The target is the terminase large subunit from Enterobacterales: MSRKSYLNVNAANQYARDVVRGKIEVGRYVREACQRHLDNLNQEKATSFKYRFDKDRAEQAAKFIQLLPHTKGEWAFKRMPITLEPWQLFIVCSVFGWVHKGSRLRIRYSASLSPFSLTMH

The starting design was a 69-residue minibinder: MTEEQAEYAKELIEVFADLIVHFKDAEKKWKDSESLKEERRALRFAQNFYQRMRDVLEEYERRKAEAEQ

The predicted pose of the binder on its target:
Amino acid sequence: MSRKSYLNVNAANQYARDVVRGKIEVGRYVREACQRHLDNLNQEKATSFKYRFDKDRAEQAAKFIQLLPHTKGEWAFKRMPITLEPWQLFIVCSVFGWVHKGSRLRIRYSASLSPFSLTMH
Amino acid sequence: MTEEQAEYAKELIEVFADLIVHFKDAEKKWKDSESLKEERRALRFAQNFYQRMRDVLEEYERRKAEAEQ
């Protein structure tokens, strides 16, 4: 029962698979972003690939966002959901999970790993 | 909220600020109505979370200042 659980990462990756399989209707750029994420996960195994997907960082970010309290006294507080939807989890996990291998520095949000980039393949 | 969580929140704010810029740029460049809808909802998500984190951090700083008196 104390096994590592990546529920939010798993949901994000399932969203990406559902998109590329055609189960979820999306525009071309979202589909390409999902395909690129899955391709990069496969390329992560290669020693020449500069990036790695850090599941712990991705899951931490998703959990932190979803654990923020409903601000009962925040009248200007908007419609932040208690539970992120799969497409939102995909954004969060993609942005926070991909890091440079050696430095572990956060990858700046860029076209090469962006969920919605025009410069994707 | 701990000091460590506050520093983490500052990192999250920076990332979402970057996302907002990218989604605004995408909106300017893309005319496909389906892709535009997806970019707009992603932009709204990033903006809402950015503001939520700013509000949370401001409350933390206010409470911290009170405790230091």

All structures and binding outcomes described here were predicted by computation, and none was measured in an experiment.

## Round 1: V15I, H22R, E38I and R41P

Together, V15I, H22R, E38I and R41P were predicted to weaken binding. In the binder's first helix, Ile15 and Arg22 kept the old contacts. In its second, Ile38 still touched target Val30 but lost glutamate's contact with Val26 and hydrogen bond to the Gly27 backbone. Binder Pro41 stayed against target Trp87, although proline lacks a backbone NH and may have strained the helix. No single swap could be blamed.

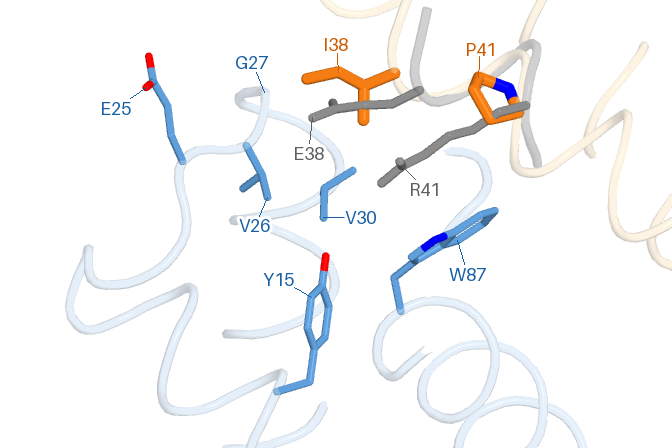
E38I and R41P near target Val26, Gly27, Val30 and Trp87, with old side chains gray, new ones orange and target residues blue. Throughout, dashed lines are the polar contacts of just the one model drawn; the text goes by what most predictions agree on, which may be fewer bonds.

## Round 2: V15I

On its own, V15I left predicted binding about the same. Isoleucine, one carbon larger than valine and similarly branched, met the same target residues, Phe96 and Arg106. This suggested that the loss in round 1 involved the other swaps, and the starting design remained the running best.

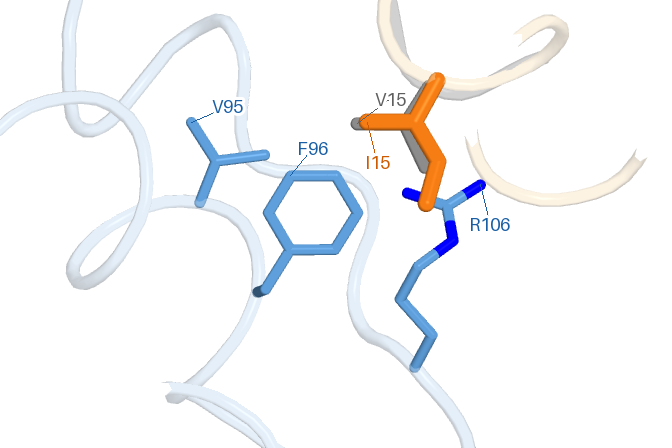
V15I beside target Val95, Phe96 and Arg106.

## Round 3: V15M

V15M was predicted to strengthen binding and was carried into the running best. Methionine kept the contacts with target Phe96 and Arg106 and added Val95, probably because its longer, flexible chain could reach further across this nonpolar patch. Elsewhere, binder Glu34 gained a salt bridge to target Arg28, and the backbone of binder Lys31 formed a hydrogen bond to target Tyr29. Binder Glu39 lost touch with target Phe116.

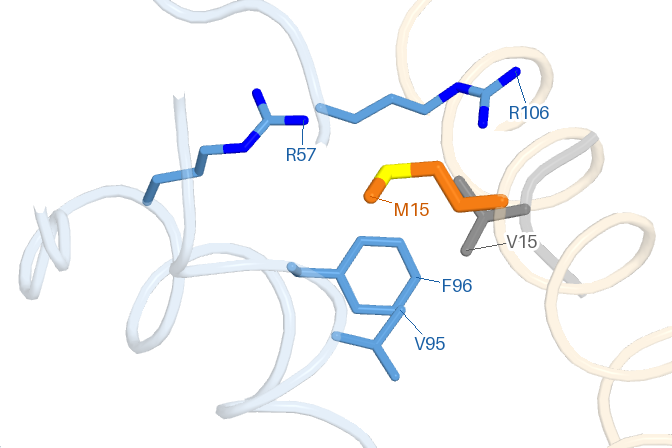
V15M with target Arg57, Val95, Phe96 and Arg106.

## Round 4: H22I

The swap H22I was expected to hurt binding. Isoleucine preserved histidine's contacts with target Tyr109 and Ala111 and added Leu118, so local packing did not explain the result. The cost may have arisen further away, where binder Trp30 moved from target Tyr29 to Leu113 and Pro115, and binder Gln5 left target Phe64.

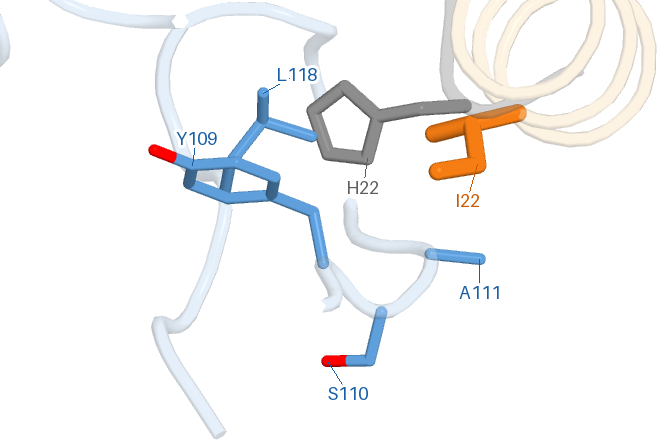
H22I near target Tyr109, Ala111 and Leu118.

## Round 5: A9S

A9S was predicted to destabilize the complex severely. In the binder's first helix, the methyl group of Ala9 had rested against target Phe64, whereas serine hardly reached the ring. The binder shifted, losing the salt bridge to target Arg28 and a hydrogen bond to Tyr29. A small nonpolar contact may therefore have helped seat the whole binder.

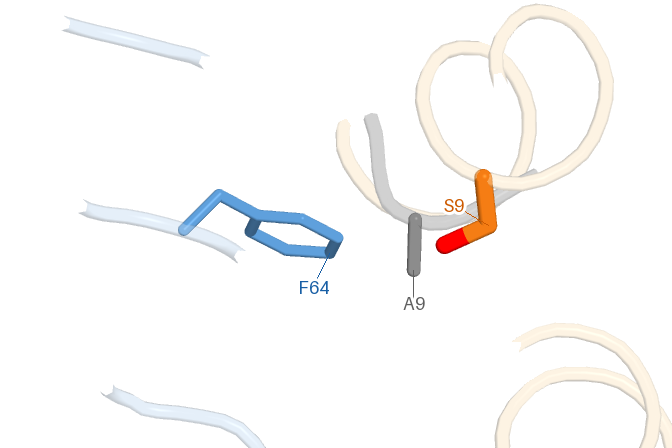
A9S next to target Phe64.

## Round 6: V21E, H22M, R52N and M53Q

Combining V21E, H22M, R52N and M53Q was predicted to weaken binding greatly. Binder position 21 had no lasting target contact before or after, and Met22 kept target Ala111 but lost Tyr109. In the binder's second helix, Asn52 gave up arginine's contact with target Ile82, while Gln53 only grazed target Phe64 and Leu68, where methionine had lain against the leucine. Shorter or more polar side chains plausibly covered this nonpolar surface poorly, though the swaps were not tested separately.

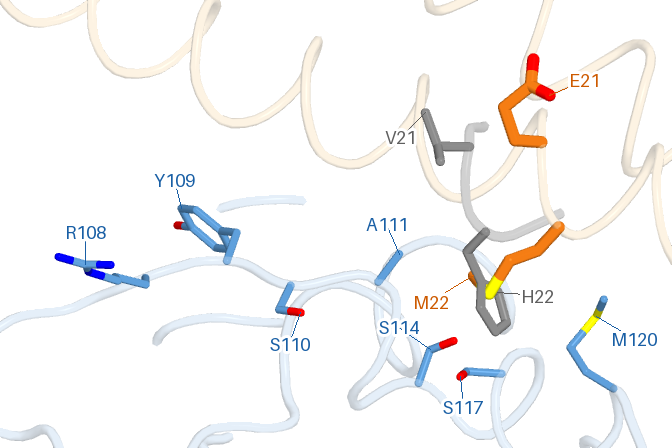
H22M and V21E with target residues including Arg108, Tyr109 and Ala111.

## Round 7: A9T

With A9T, predicted binding was essentially unchanged, and the running best kept alanine. Threonine maintained the contact with target Phe64. Since threonine and serine both carry a hydroxyl, that group alone could not account for round 5. More likely, threonine's methyl supplied the nonpolar surface that serine lacked.

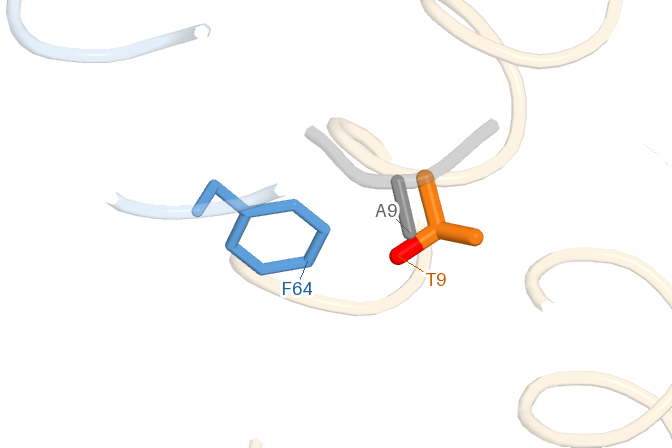
A9T beside target Phe64.

## Round 8: Q5M

Q5M was expected to hurt. Near the start of the binder's first helix, glutamine had leaned on target Phe64, but methionine only brushed it. The distant salt bridge between binder Glu34 and target Arg28 also disappeared. A more hydrophobic side chain did not guarantee closer packing, even beside an aromatic ring.

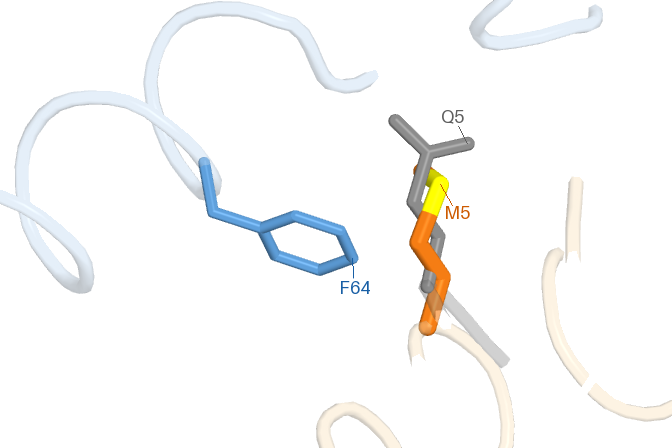
Q5M near target Phe64.

## Round 9: R41W

R41W, in the binder's second helix, was predicted to destabilize the complex. Both arginine and tryptophan lay against target Trp87, so the bulky ring won no new partner. The backbone hydrogen bond from binder Lys31 to target Tyr29 was lost, but it had also vanished without penalty in round 7, leaving no clear explanation in the contacts.

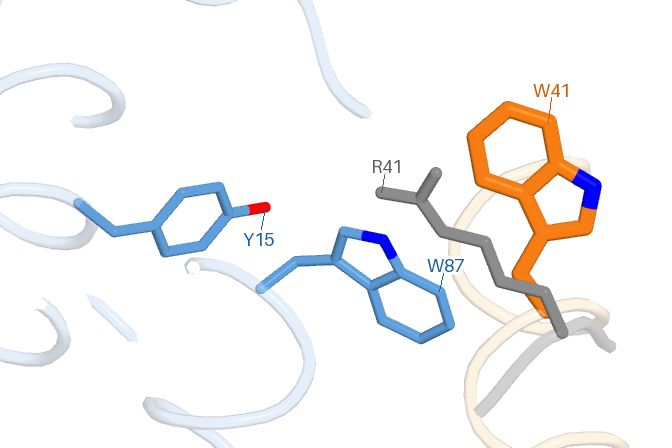
R41W with target Tyr15 and Trp87.

## Round 10: E39D

The swap E39D was predicted to weaken binding. In the running best, Glu39 of the second helix lay against target Gly27, Tyr29 and Val30 and hydrogen bonded to the backbone of the latter two. Aspartate kept the charge and still touched Gly27 and Tyr29, but lost Val30 and the hydrogen bonds. Being one carbon shorter, it probably could not bring its carboxylate within reach.

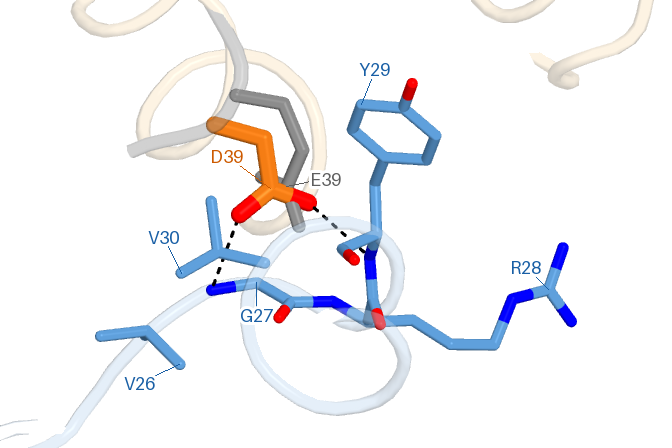
E39D near target Gly27, Tyr29 and Val30, with the old binder laid onto the new pose.

## Round 11: E39K

E39K was expected to hurt badly. The variant could not be placed reliably on the target, so its contacts were unknown. Lysine cannot accept hydrogen bonds from a backbone as glutamate can, and its positive charge might have been repelled by nearby target Arg28, but both explanations remained inferences.

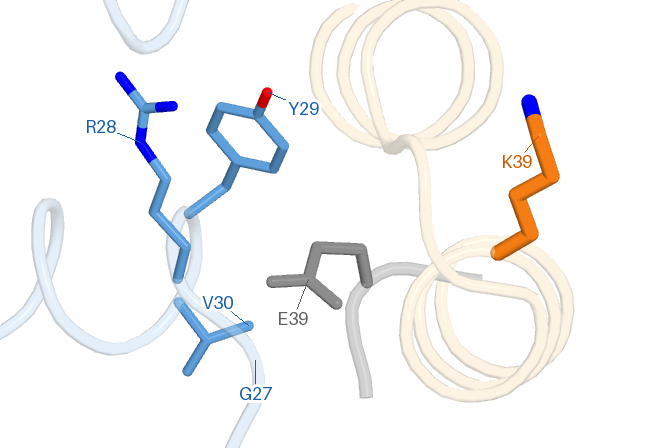
E39K laid onto the earlier design's pose, beside target Gly27, Arg28, Tyr29 and Val30.

## Round 12: F45S

F45S was predicted to destabilize the complex greatly. From the binder's second helix, Phe45 had nestled among target Leu84, Trp87, Gln88, Ile91 and Val92. Serine touched Trp87 and hydrogen bonded to Gln88, but the aliphatic contacts were gone and the binder shifted. The new bond apparently could not compensate for removing a large ring from a mostly hydrophobic pocket.

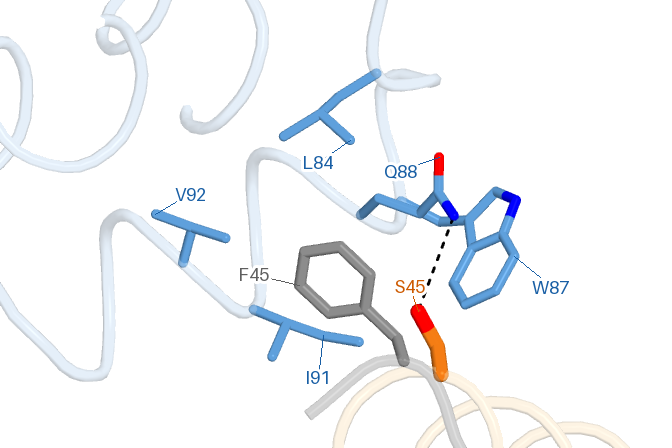
F45S among target Leu84, Trp87, Gln88, Ile91 and Val92.

## Round 13: Q5K, F16N, K31S and E38V

As a group, Q5K, F16N, K31S and E38V were predicted to weaken binding sharply. Binder Lys5 scarcely met target Phe64, and Asn16 lost phenylalanine's packing against target Ile65 and Phe96. In the binder's loop, Ser31 removed a positive charge near target Arg28 but lacked the backbone bond to Tyr29. Binder Val38 held only target Val30, as isoleucine had in round 1. Losing the aromatic ring was a plausible cause, though no variant isolated it.

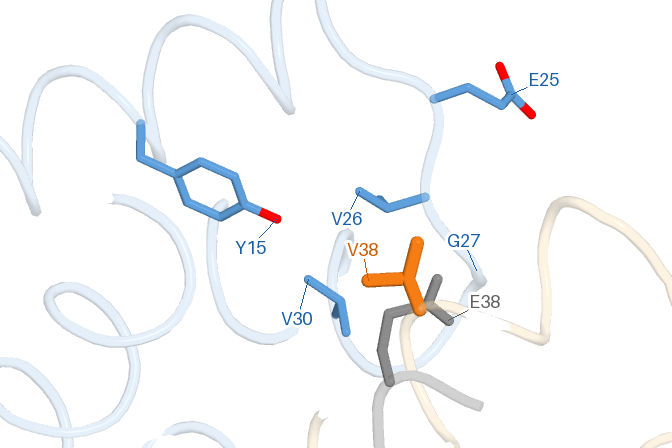
E38V near target Val26, Gly27 and Val30.

## Round 14: K29L

K29L was expected neither to help nor to hurt, and it was not kept. At the end of the binder's first helix, lysine had only skimmed target Tyr29, and leucine made similarly faint contact with Tyr29 and Ala111. The position seemed too peripheral for this change in chemistry to matter.

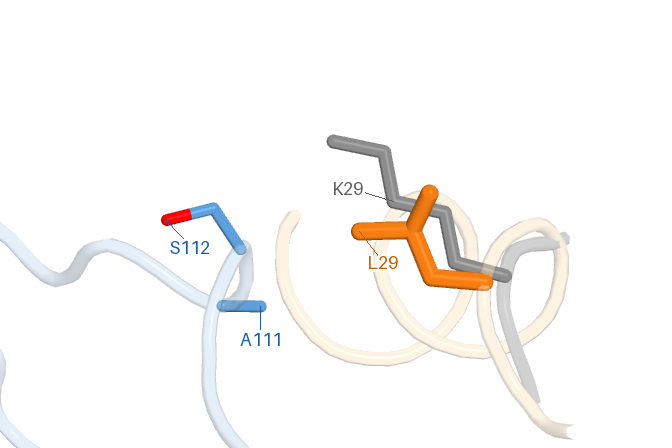
K29L with target Ala111 and Ser112.

## Round 15: E39I

E39I was predicted to stabilize the complex, and it joined V15M in the running best. Isoleucine gave up glutamate's hydrogen bonds to the target backbone and packed only against Tyr29. Meanwhile, binder Phe23 gained contacts with target Tyr29 and Ile91, and binder Asp18 with target Tyr109, although binder Gln5 left target Phe64.

A negative charge was thus unnecessary at binder position 39. One reading of all three swaps is that a charged group was tolerated here only when it found hydrogen bond partners, whereas isoleucine needed none and favored nonpolar packing around the tyrosine.

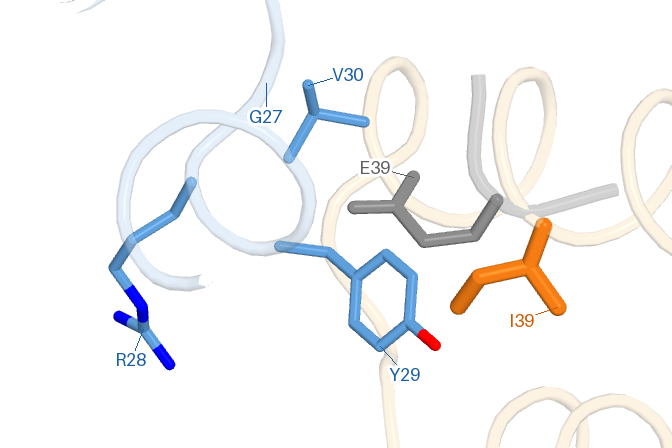
E39I beside target Gly27, Arg28, Tyr29 and Val30.

## Round 16: F49I

Predicted binding held about level with F49I, so the running best retained phenylalanine. In the binder's second helix, that ring had spanned target Ile65, Leu68, Ile82 and Leu84, while isoleucine reached only Ile65. The contacts did not explain why so much packing could be spared.

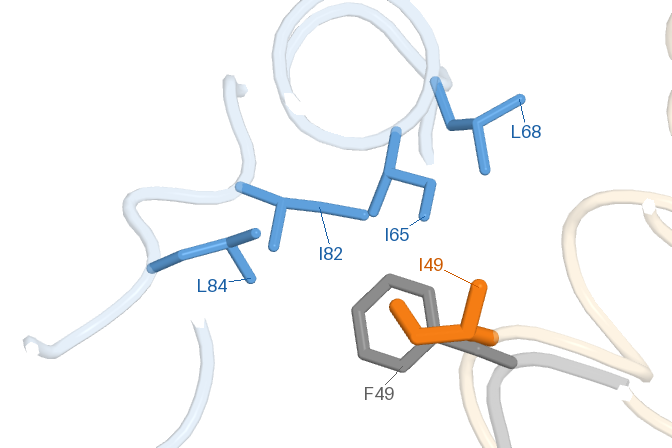
F49I among target Ile65, Leu68, Ile82 and Leu84.

## Round 17: M15V, H22I, R41K and F49I

Together, M15V, H22I, R41K and F49I were predicted to strengthen binding, and all were carried forward. Binder Val15, the starting residue restored, kept target Phe96 and Tyr109 and exchanged Val95 for Ala111. Binder Ile22 traded histidine's hydrogen bond to target Tyr29 and contact with Tyr109 for packing against Ala111 and Phe116. Binder Lys41 stayed on target Trp87, and binder Ile49 again touched only target Ile65.

No single swap could take the credit. Earlier predictions had disfavored H22I, preferred methionine to valine at position 15 and found F49I neutral, while R41K was never tried alone. The value of these side chains probably depended on their surroundings, which now included binder Ile39.

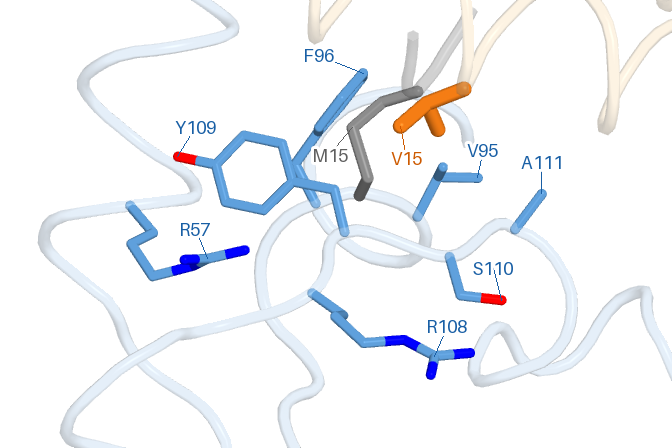
M15V with target residues including Val95, Phe96, Tyr109 and Ala111.

## The final design

The design from round 17 was the best overall and was predicted to bind far more strongly than the start, from which it differed by H22I, E39I, R41K and F49I.

Its sequence was: MTEEQAEYAKELIEVFADLIVIFKDAEKKWKDSESLKEIRKALRFAQNIYQRMRDVLEEYERRKAEAEQ

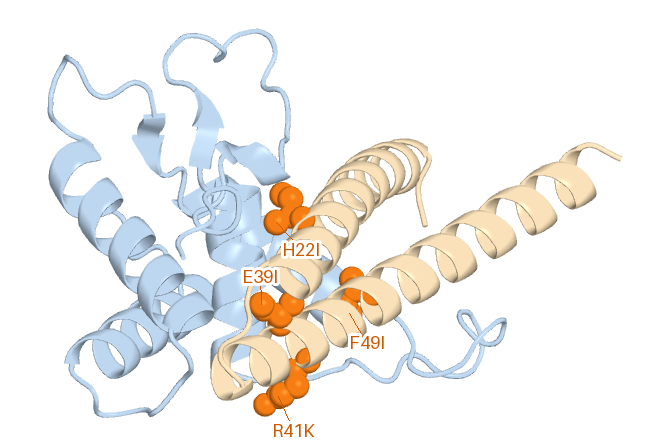
The final complex, with the target pale blue, the binder pale orange and side chains that differ from the start as orange spheres.

## What this target wants from a binder

The predictions favored a largely hydrophobic face spread over two helices. On the binder's first helix, Tyr8, Ala9 and Leu12 gathered around target Phe64, with alanine or threonine suiting position 9. Binder Val15, Phe16 and Leu19 covered the target patch of Ile65, Val95 and Phe96, and position 15 accepted several nonpolar side chains. Binder Ile22 and Phe23 reached target Phe116, though isoleucine at 22 was favored only in combination.

On the second helix, the predictions favored a large aromatic ring at 45 for the pocket beside target Trp87, and isoleucine at 39 against target Tyr29, which binder Phe23 and Trp30 also contacted. The best design kept glutamate at 38 against target Val30, a long basic side chain at 41 on target Trp87, and Arg52 and Met53 over target Ile82 and Leu68. Either phenylalanine or isoleucine served at 49.

Single swaps argued against serine at binder positions 9 and 45, aspartate or lysine at 39, methionine at 5 and tryptophan at 41. Less certainly, because they came in groups, the predictions also discouraged proline at 41 and polar replacements for binder Phe16 and Met53.